# Editing a minibinder against ribosome recycling factor

Target, ribosome recycling factor from Gammaproteobacteria (possibly a single domain): MSDVLITVALPSLIHRIGRTHTQWAREAALSHRCELKRVRRSRHWQLVGEHASLQQYKQCLIEQDAIIYQFVITKITQALAKVEPPLTIEQQLARLIEGNPAITLAELILATHCTEVQARRARFEHEPW

Starting binder, 63 residues: SDEERARRAREGVRELVARPGATPAALKEQLRAAIRQLDSAEAIEELEAEGRRYRRELIRRQQ

Backbone model:
């Protein structure tokens, strides 16, 4: 789940933000475990990364200059909106409990590698009262 | 501290249960908030157990 790579299409990136900003954005992408690269035989660029990495990279661009990088920020936002993010540990626990209300804390911990605290909180949250 | 938060949570639960018209739903909501702030599995287990005893008392009052 956390290993799913998302590809963000960035057509004519240099025309949109300029060569200098494209180079900066490329170096910043590497720092956030993303890769910004030109697509072979085209003027298109692609940004590739996991969902969480793309979110962090987007925030980096906003903090650097939201106006200059708006084209990239918009494309990342649109791509992430189309892809459901990986389940959090709490969501994984919720699904297991909903599918098997008799599941034990030990079974929850074994299945998800969560902490006992996380398992207890999840079980309490989903217990009918 | 976690110990201090647990003491406050148990005191708050006792106060809630003592009120006329206390409900299991109100009890669960108070416990949910307190459990989210505890970082010890033992403290959570103890609070849950106490909360379930009070839940049974509240249900009994409705009968």
């Amino acid at each position: 789940m956390s290993d799913v790579l998302i590809t963000v299409a960035l057509p004519s990136l240099i025309h949109r933000i300029g060569r200098t900003h494209t180079q900066w954005a490329r170096e910043a992408a590497l720092s956030h475990r993303c890769e910004l690269k030109r697509v072979r035989r085209s003027r298109h660029w692609q940004l590739v990364g996991e969902h969480a990495s793309l979110q962090q990279y987007k925030q980096c661009l906003i903090e650097q200059d939201a106006i200059i990088y708006q084209f990239v920020i918009t494309k990342i936002t649109q791509a992430l909106a189309k892809v459901e993010p990986p389940l959090t540990i709490e969501q994984q626990l919720a699904r297991l409990i909903e599918g098997n209300p008799a599941i034990t804390l030990a079974e929850l911990i074994l299945a998800t590698h969560c902490t006992e605290v996380q398992a207890r909180r999840a079980r309490f949250e989903h217990e009918p009262w | 501290s976690d110990e201090e938060r647990a003491r406050r949570a148990r005191e708050g639960v006792r106060e809630l249960v003592a009120r006329p018209g206390a409900t299991p739903a109100a009890l669960k909501e108070q416990l949910r908030a307190a459990i989210r702030q505890l970082d010890s599995a033992e403290a959570i287990e103890e609070l849950e157990a106490e909360g379930r005893r009070y839940r049974r008392e509240l249900i009994r009052r409705q009968q």

The site lay at the target's C-terminus: a helical stretch bearing Glu116, Val117, Arg120, Arg121, Arg123, Phe124 and Glu125, followed by a tail containing Glu127 and Trp129. The binder met it with its second and third helices and the loop between them. Below, residues numbered 116 and above are the target's, and all lower numbers are the binder's.

Nothing here was measured; every structure and effect is a prediction. Each mutant was built on the running best, initially the starting binder, and compared with it.

## p.Ala41Glu/p.Glu48Arg

On the binder's third helix, Ala41 rested against the target's Glu116, while Glu48 formed a salt bridge with Arg120 and touched Phe124. The pair of edits was predicted to destabilize the complex, and no reliable binding mode emerged. Each brought a like charge toward a former partner, so repulsion was plausible, though their effects could not be separated.

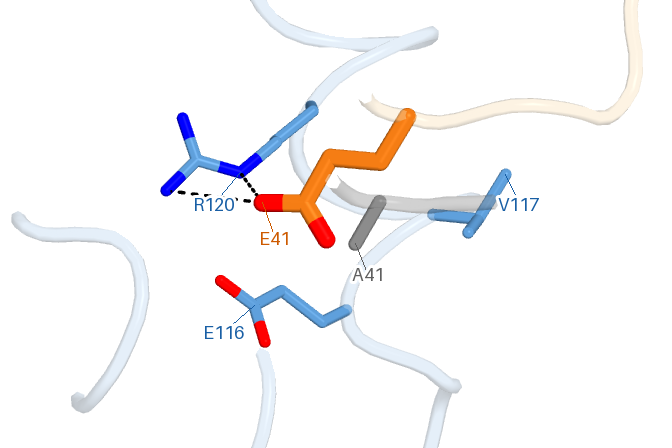
Close-up of p.Ala41Glu near Glu116, Val117 and Arg120, with the old side chain gray, the new one orange and target residues blue. The close-ups each come from a single predicted structure, whose polar contacts are dashed; the discussion ignores those that don't recur across predictions.

## p.Lys28His/p.Asp39Glu

Lys28, on the second helix, lay against Phe124 and Trp129 and hydrogen-bonded to the backbone of Glu125 and Glu127. In the loop, Asp39 paired with Arg121. Predicted stability was essentially unchanged, and the edits were not kept. His28 retained both aromatic contacts and bonded to the Phe124 backbone instead, while Glu39 only grazed Val117. The loop's salt bridge therefore seemed dispensable, unless the histidine compensated for it.

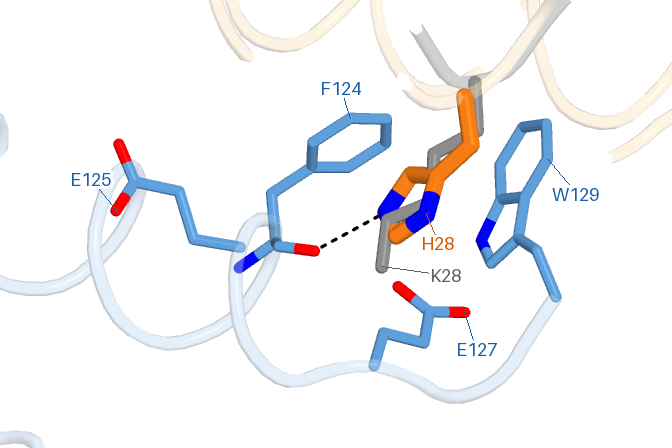
p.Lys28His with the target's Phe124, Glu125, Glu127 and Trp129.

## p.Ile35Ala

Ile35, late in the second helix, leaned on Arg121 and Phe124, and its backbone hydrogen-bonded to Arg121. Trimming it to alanine was predicted to destabilize the complex. The binder could no longer be placed with confidence, probably because a methyl group left nonpolar space beside Phe124 unfilled.

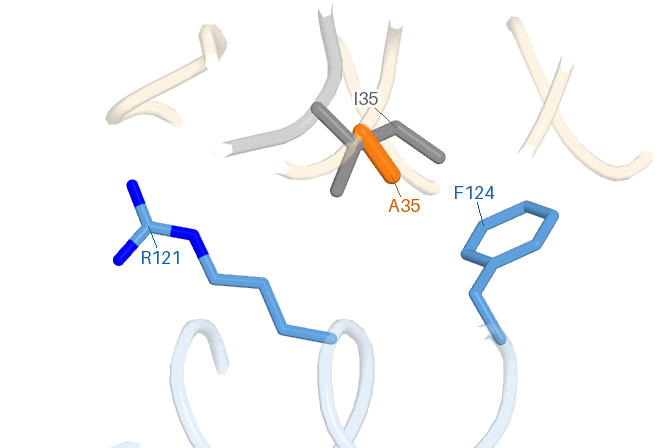
p.Ile35Ala beside the target's Arg121 and Phe124.

## p.Leu27Tyr/p.Glu45Leu

Leu27, on the second helix, touched Trp129; Glu45, on the third, lay along Arg120 and paired with its charge. The prediction was a less stable complex, with no dependable arrangement. Leucine could not replace the salt bridge, and tyrosine may have been too bulky beside the tryptophan; either could have been responsible.

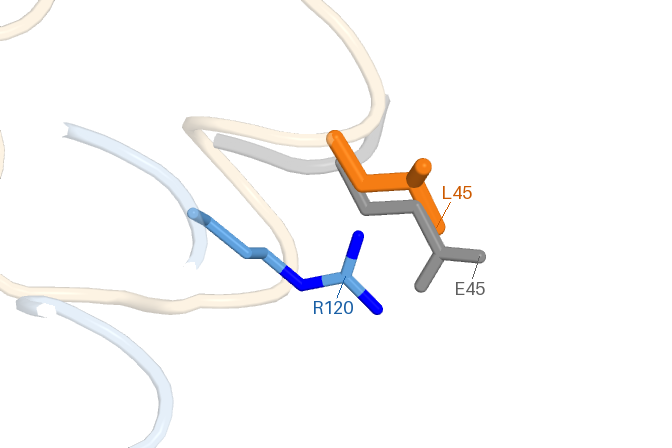
p.Glu45Leu next to the target's Arg120.

## p.Arg36Glu/p.Arg55His

Arg36 made a salt bridge with Glu125 and a backbone hydrogen bond to Arg121. Far along the third helix, Arg55 lay against Trp129. Together the edits were predicted to destabilize the complex, leaving the docking uncertain. Glu36 would have faced another acid, and the shorter histidine may have fallen short of the indole ring.

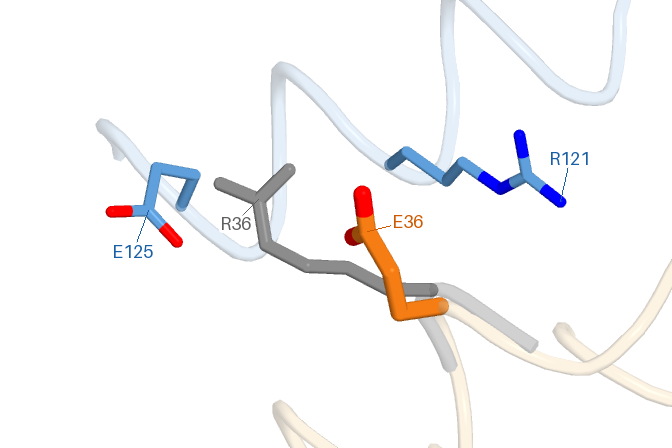
p.Arg36Glu with the target's Arg121 and Glu125.

## p.Lys28Phe/p.Ile35Phe

These edits replaced Lys28, which touched both aromatics and bonded to the target's backbone, and Ile35, which sat against Arg121 and Phe124. Destabilization was predicted, and no convincing interface formed. A phenyl ring could not donate the lysine's hydrogen bonds, and another at 35 may have crowded Phe124.

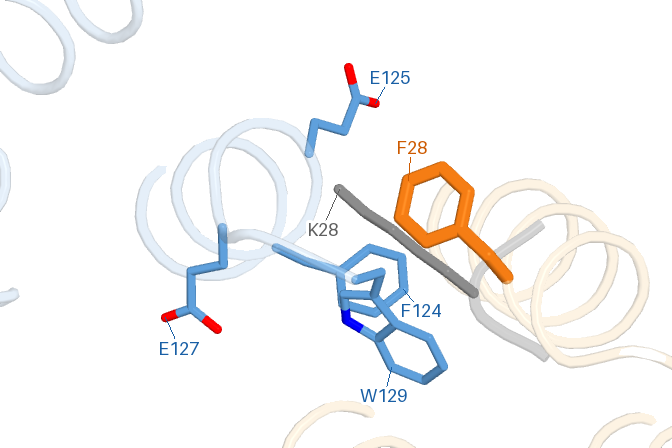
p.Lys28Phe amid the target's Phe124, Glu125, Glu127 and Trp129.

## p.Glu48Tyr/p.Arg55Lys

Glu48 had paired with Arg120 beside Phe124, and Arg55 had flanked Trp129. This mutant was predicted to destabilize the complex, and its placement was unreliable. Tyrosine gave up a charge pair, while lysine kept its charge but lacked the flat guanidinium group that stacks well on aromatic rings. Either loss might have mattered.

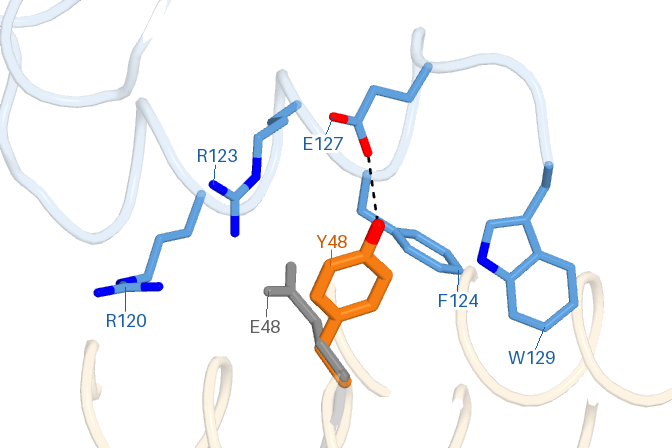
p.Glu48Tyr with the target's Arg120, Arg123, Phe124, Glu127 and Trp129.

## p.Gln30Phe/p.Glu48Lys

Gln30, on the second helix, had no persistent contact with the target, whereas Glu48 engaged Arg120 and Phe124. The complex was predicted to lose stability, and no clear binding mode remained. Losing the bridge to Arg120 without an adequate replacement was one possible cause, though Phe30 might also have disturbed the binder itself.

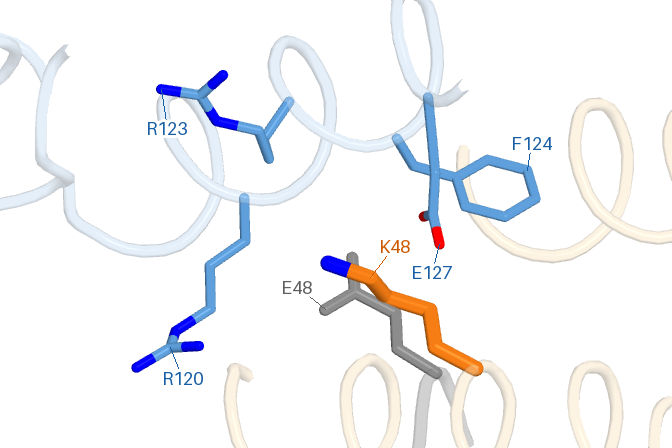
p.Glu48Lys near the target's Arg120, Arg123, Phe124 and Glu127.

## p.Arg52Gln/p.Arg55Glu

On the third helix, Arg52 paired with Glu127 while sitting near the like-charged Arg123, and Arg55 touched Trp129. Replacing both was predicted to destabilize the complex. The model gave no trustworthy interface, perhaps because the acidic tail now faced a glutamate and a neutral amide where there had been positive charge.

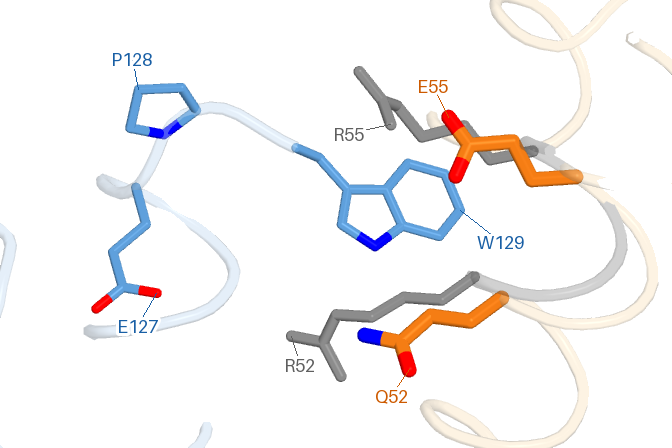
p.Arg52Gln/p.Arg55Glu with the target's Glu127, Pro128 and Trp129.

## p.Leu31Phe/p.Asp39Gln

Leu31, midway along the second helix, touched both Phe124 and Trp129, and Asp39 paired with Arg121. The computed effect was destabilizing, with the binder's position unresolved. Since that salt bridge had been lost earlier without apparent cost, crowding by Phe31 was the likelier explanation, although it was not tested alone.

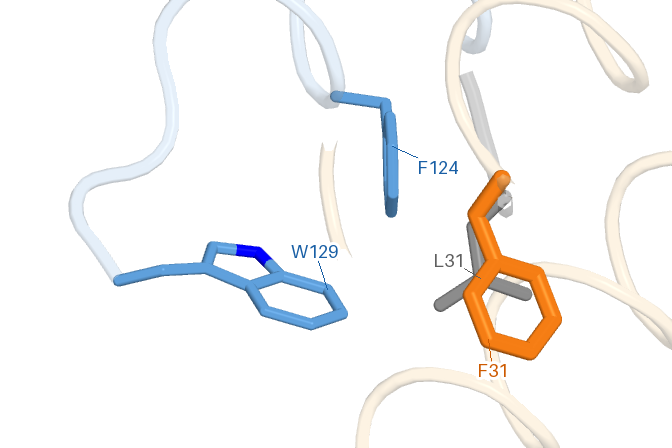
p.Leu31Phe with the target's Phe124 and Trp129.

## p.Ile35Ala/p.Ile44Leu

Ile35 contacted Arg121 and Phe124, while Ile44, on the third helix, contacted Val117 and Arg120. This combination was predicted to stabilize the complex, and it became the running best.

Leu44 kept the old contacts and extended to Arg121 and Phe124, while Ala35 still touched Phe124. Nearby, Leu47 joined in against that ring, and Arg32 gained hydrogen bonds to the backbone of Phe124 and Glu125. Lys28 lost its hold on Phe124 and the Glu125 backbone, and Arg36 its backbone bond to Arg121.

Because p.Ile35Ala alone had been unfavorable, Leu44 made the difference in that background. Leucine branches farther from the backbone than isoleucine and probably filled the space the alanine had opened. Whether it would have helped beside Ile35 was unknown.

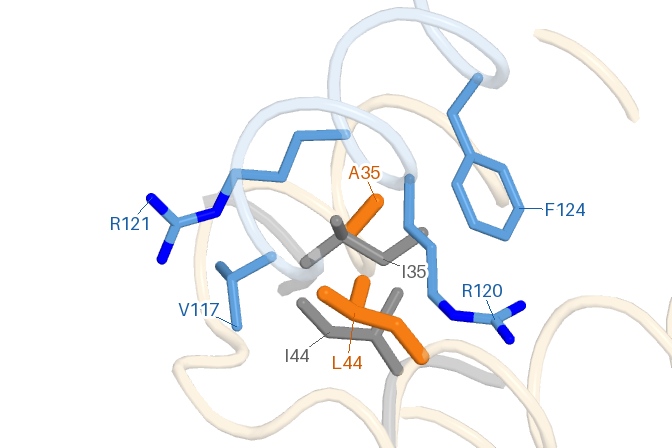
p.Ile35Ala/p.Ile44Leu with the target's Val117, Arg120, Arg121 and Phe124.

## p.Leu31Gly/p.Leu44Val

Leu31 spanned Phe124 and Trp129, and Leu44 reached Val117, Arg120, Arg121 and Phe124. Shrinking both was predicted to destabilize the complex severely. No credible interface survived, presumably because much of the nonpolar cover for Phe124 had gone. Glycine may also have loosened the second helix.

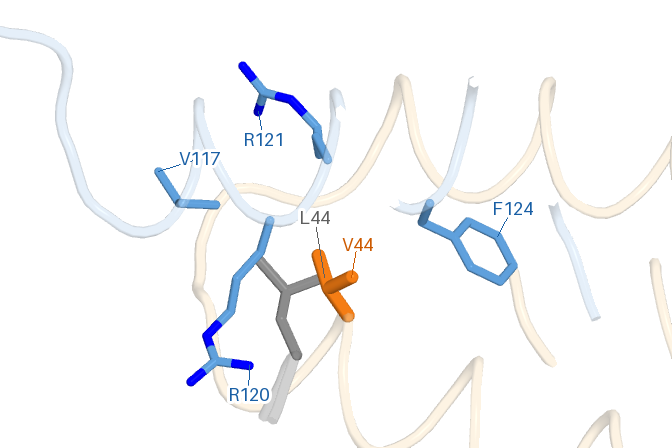
p.Leu44Val against the target's Val117, Arg120, Arg121 and Phe124.

## p.Ala35Tyr

Ala35 made its side-chain contact with Phe124. Tyrosine here was predicted to destabilize the complex and left the docking in doubt. With Leu44 now reaching into the same region, there was probably no room for a ring, in keeping with the earlier mutant carrying Phe35.

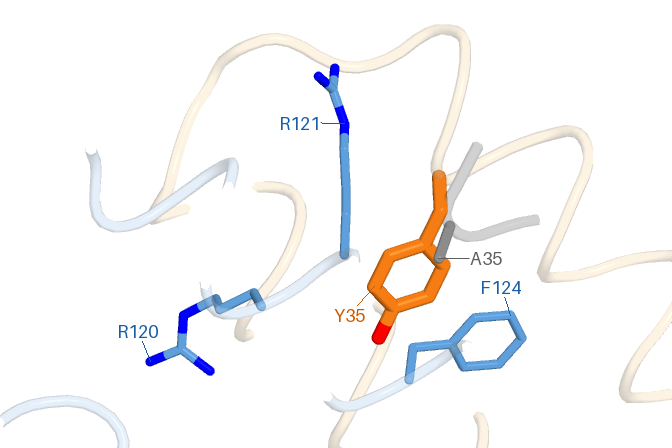
p.Ala35Tyr near the target's Arg120, Arg121 and Phe124.

## p.Leu38Glu/p.Arg52Trp

Leu38, in the loop, bonded to Arg121 through its backbone. In the running best, Arg52 merely sat near the like-charged Arg123. The edits were predicted to leave stability about the same and were not carried forward. Glu38 preserved the backbone bond, which needed no particular side chain, and Trp52 found no lasting partner, so apparently little was gained or lost.

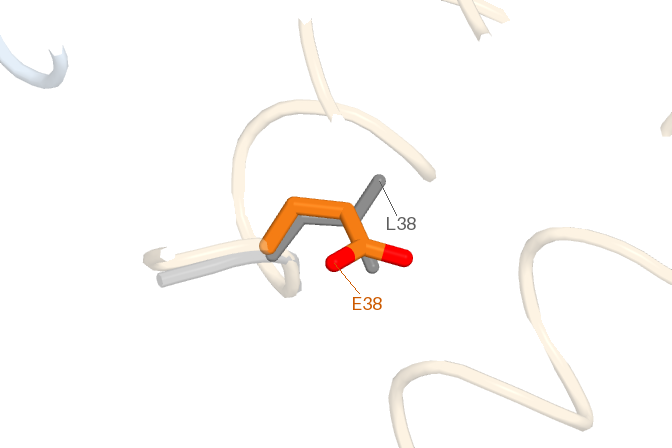
p.Leu38Glu, with no target residue near enough to be drawn.

## p.Leu31Phe/p.Leu38Ala

Leu31 lay against Phe124 and Trp129, and Leu38 offered its backbone to Arg121. A large destabilization was predicted, with no well-defined complex. Position 38 had just tolerated glutamate, and both mutants carrying Phe31 had fared poorly, so suspicion fell on the ring crowding the target's aromatics. A contribution from Ala38 could not be excluded.

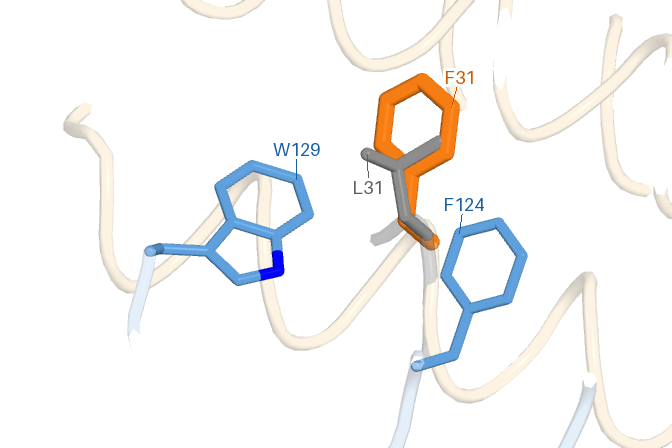
p.Leu31Phe beside the target's Phe124 and Trp129.

## p.Lys28Arg

By this stage Lys28 touched only Trp129. Arginine was predicted to stabilize the complex, and this mutant became the running best, retaining Ala35 and Leu44. Arg28 stayed against the indole and added a hydrogen bond to the Glu127 backbone, while Arg52 regained its salt bridge with Glu127. The gain belonged to this single edit, probably because a guanidinium group could lie on the ring and donate a hydrogen bond at once, steadying the tail.

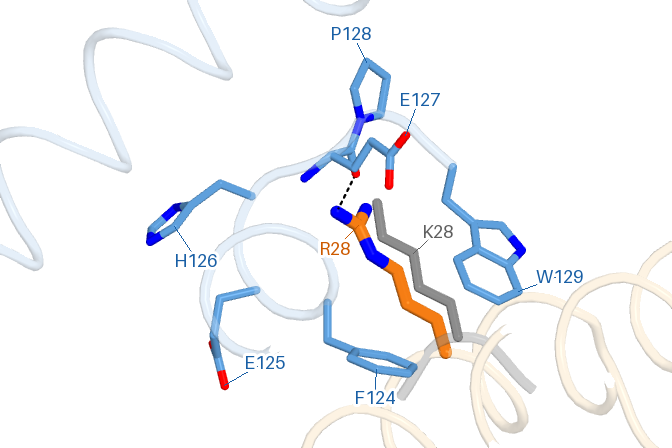
p.Lys28Arg with the target's Phe124 through Trp129.

## p.Leu27Lys/p.Arg36Tyr

Leu27 supported Trp129, and Arg36 paired with Glu125. These edits were predicted to destabilize the complex strongly, and the binder had no secure placement. One put a charge at a nonpolar contact and the other removed a salt bridge, so both were plausible causes.

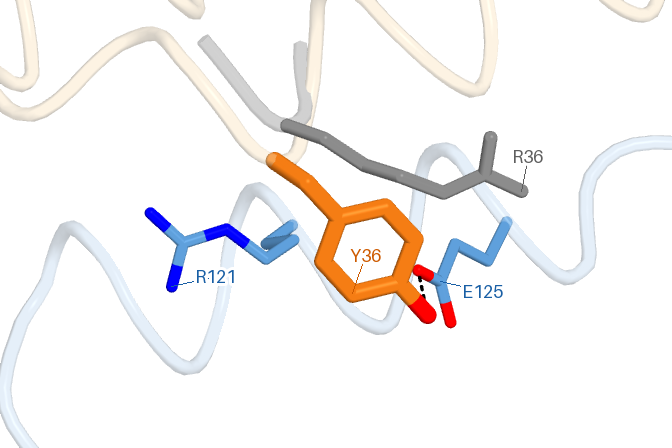
p.Arg36Tyr with the target's Arg121 and Glu125.

## p.Glu45Asp/p.Glu48Arg

In the running best, Glu45 touched Arg120 without a salt bridge. Glu48 paired with Arg120 and Arg123 and touched Phe124, but lay close to the like-charged Glu127. The prediction was a more stable complex, and both edits entered the running best.

Asp45 now bridged to Arg120. Arg48 lay along Arg123 and Phe124 and paired with Glu127, despite the nearby positive charge of Arg123. Elsewhere, the Pro24 backbone bonded to Trp129, Arg32 formed a salt bridge with Glu125, and Ala41 shifted from Glu116 to Arg120.

The edits seemed to divide the work, with Asp45 taking over Arg120 and freeing position 48 to serve the tail, though neither was tested alone. Arg48 had appeared in an unfavorable mutant earlier, but alongside Glu41 and without Asp45 or the other retained edits.

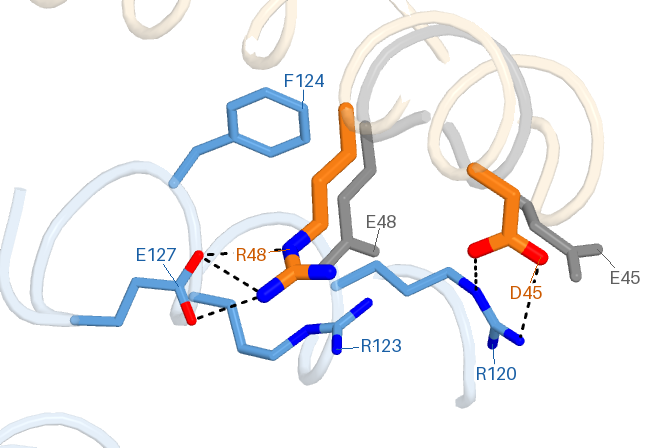
p.Glu45Asp/p.Glu48Arg with the target's Arg120, Arg123, Phe124 and Glu127.

## p.Leu27Phe/p.Arg48Leu

Leu27 touched Trp129, while Arg48 lay against Arg123 and Phe124 and bridged to Glu127. Changing both was predicted to destabilize the complex markedly, and no reliable interface was found. Leucine removed the repulsion with Arg123 but also the salt bridge, and Phe27 may have been too bulky, as suspected for tyrosine. Neither edit was kept.

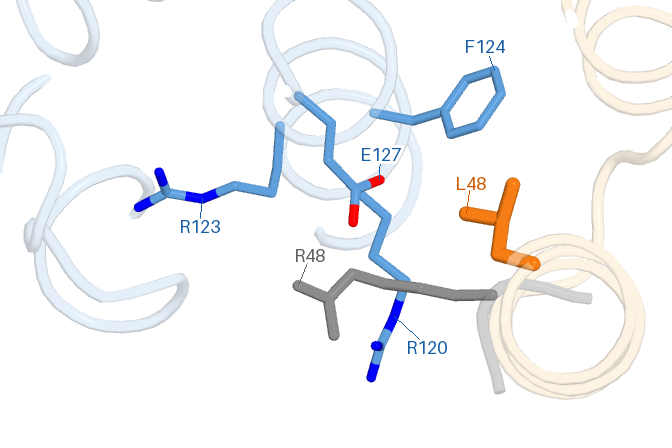
p.Arg48Leu near the target's Arg120, Arg123, Phe124 and Glu127.

## The resulting design

The overall best carried p.Lys28Arg/p.Ile35Ala/p.Ile44Leu/p.Glu45Asp/p.Glu48Arg. It was predicted to form a far more stable complex than the starting binder, with a confidently modelled interface.

Final binder: SDEERARRAREGVRELVARPGATPAALREQLRAAARQLDSAEALDELRAEGRRYRRELIRRQQ

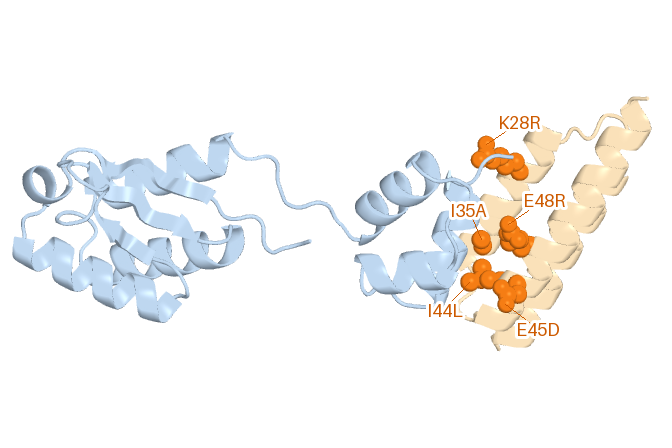
The whole final complex, with the target pale blue, the binder pale orange and side chains that differ from the start as orange spheres.

## What the predictions favored against this target

The predictions favored close aliphatic packing around the target's Phe124 and Trp129. Binder Leu31 touched both, Leu27 supported Trp129, and Leu44, Leu47 and Ala35 gathered around Phe124. Size had to be matched between neighbors: alanine at 35 was favored only together with leucine at 44.

Around that center, the favored charges mirrored the target's. Asp45 and Asp39 faced Arg120 and Arg121, although the latter pairing appeared less important. Arg32 and Arg36 met Glu125, and Arg48 and Arg52 met Glu127, with Arg52 apparently replaceable at an earlier stage. Arg28 and Arg55 lay against Trp129 while hydrogen-bonding to the tail's backbone, and the preference for arginine over lysine at 28 was the one gain shown by a single edit. Position 38 contributed through its backbone and accepted glutamate.

The predictions argued against aromatic rings at 27, 31 and 35, shrinking 31 and 44 together, uncharged residues at 45 and 48, and replacing Arg36 or Arg55. Most of these warnings came from paired edits, so they were less certain for any one position than for the combinations tried.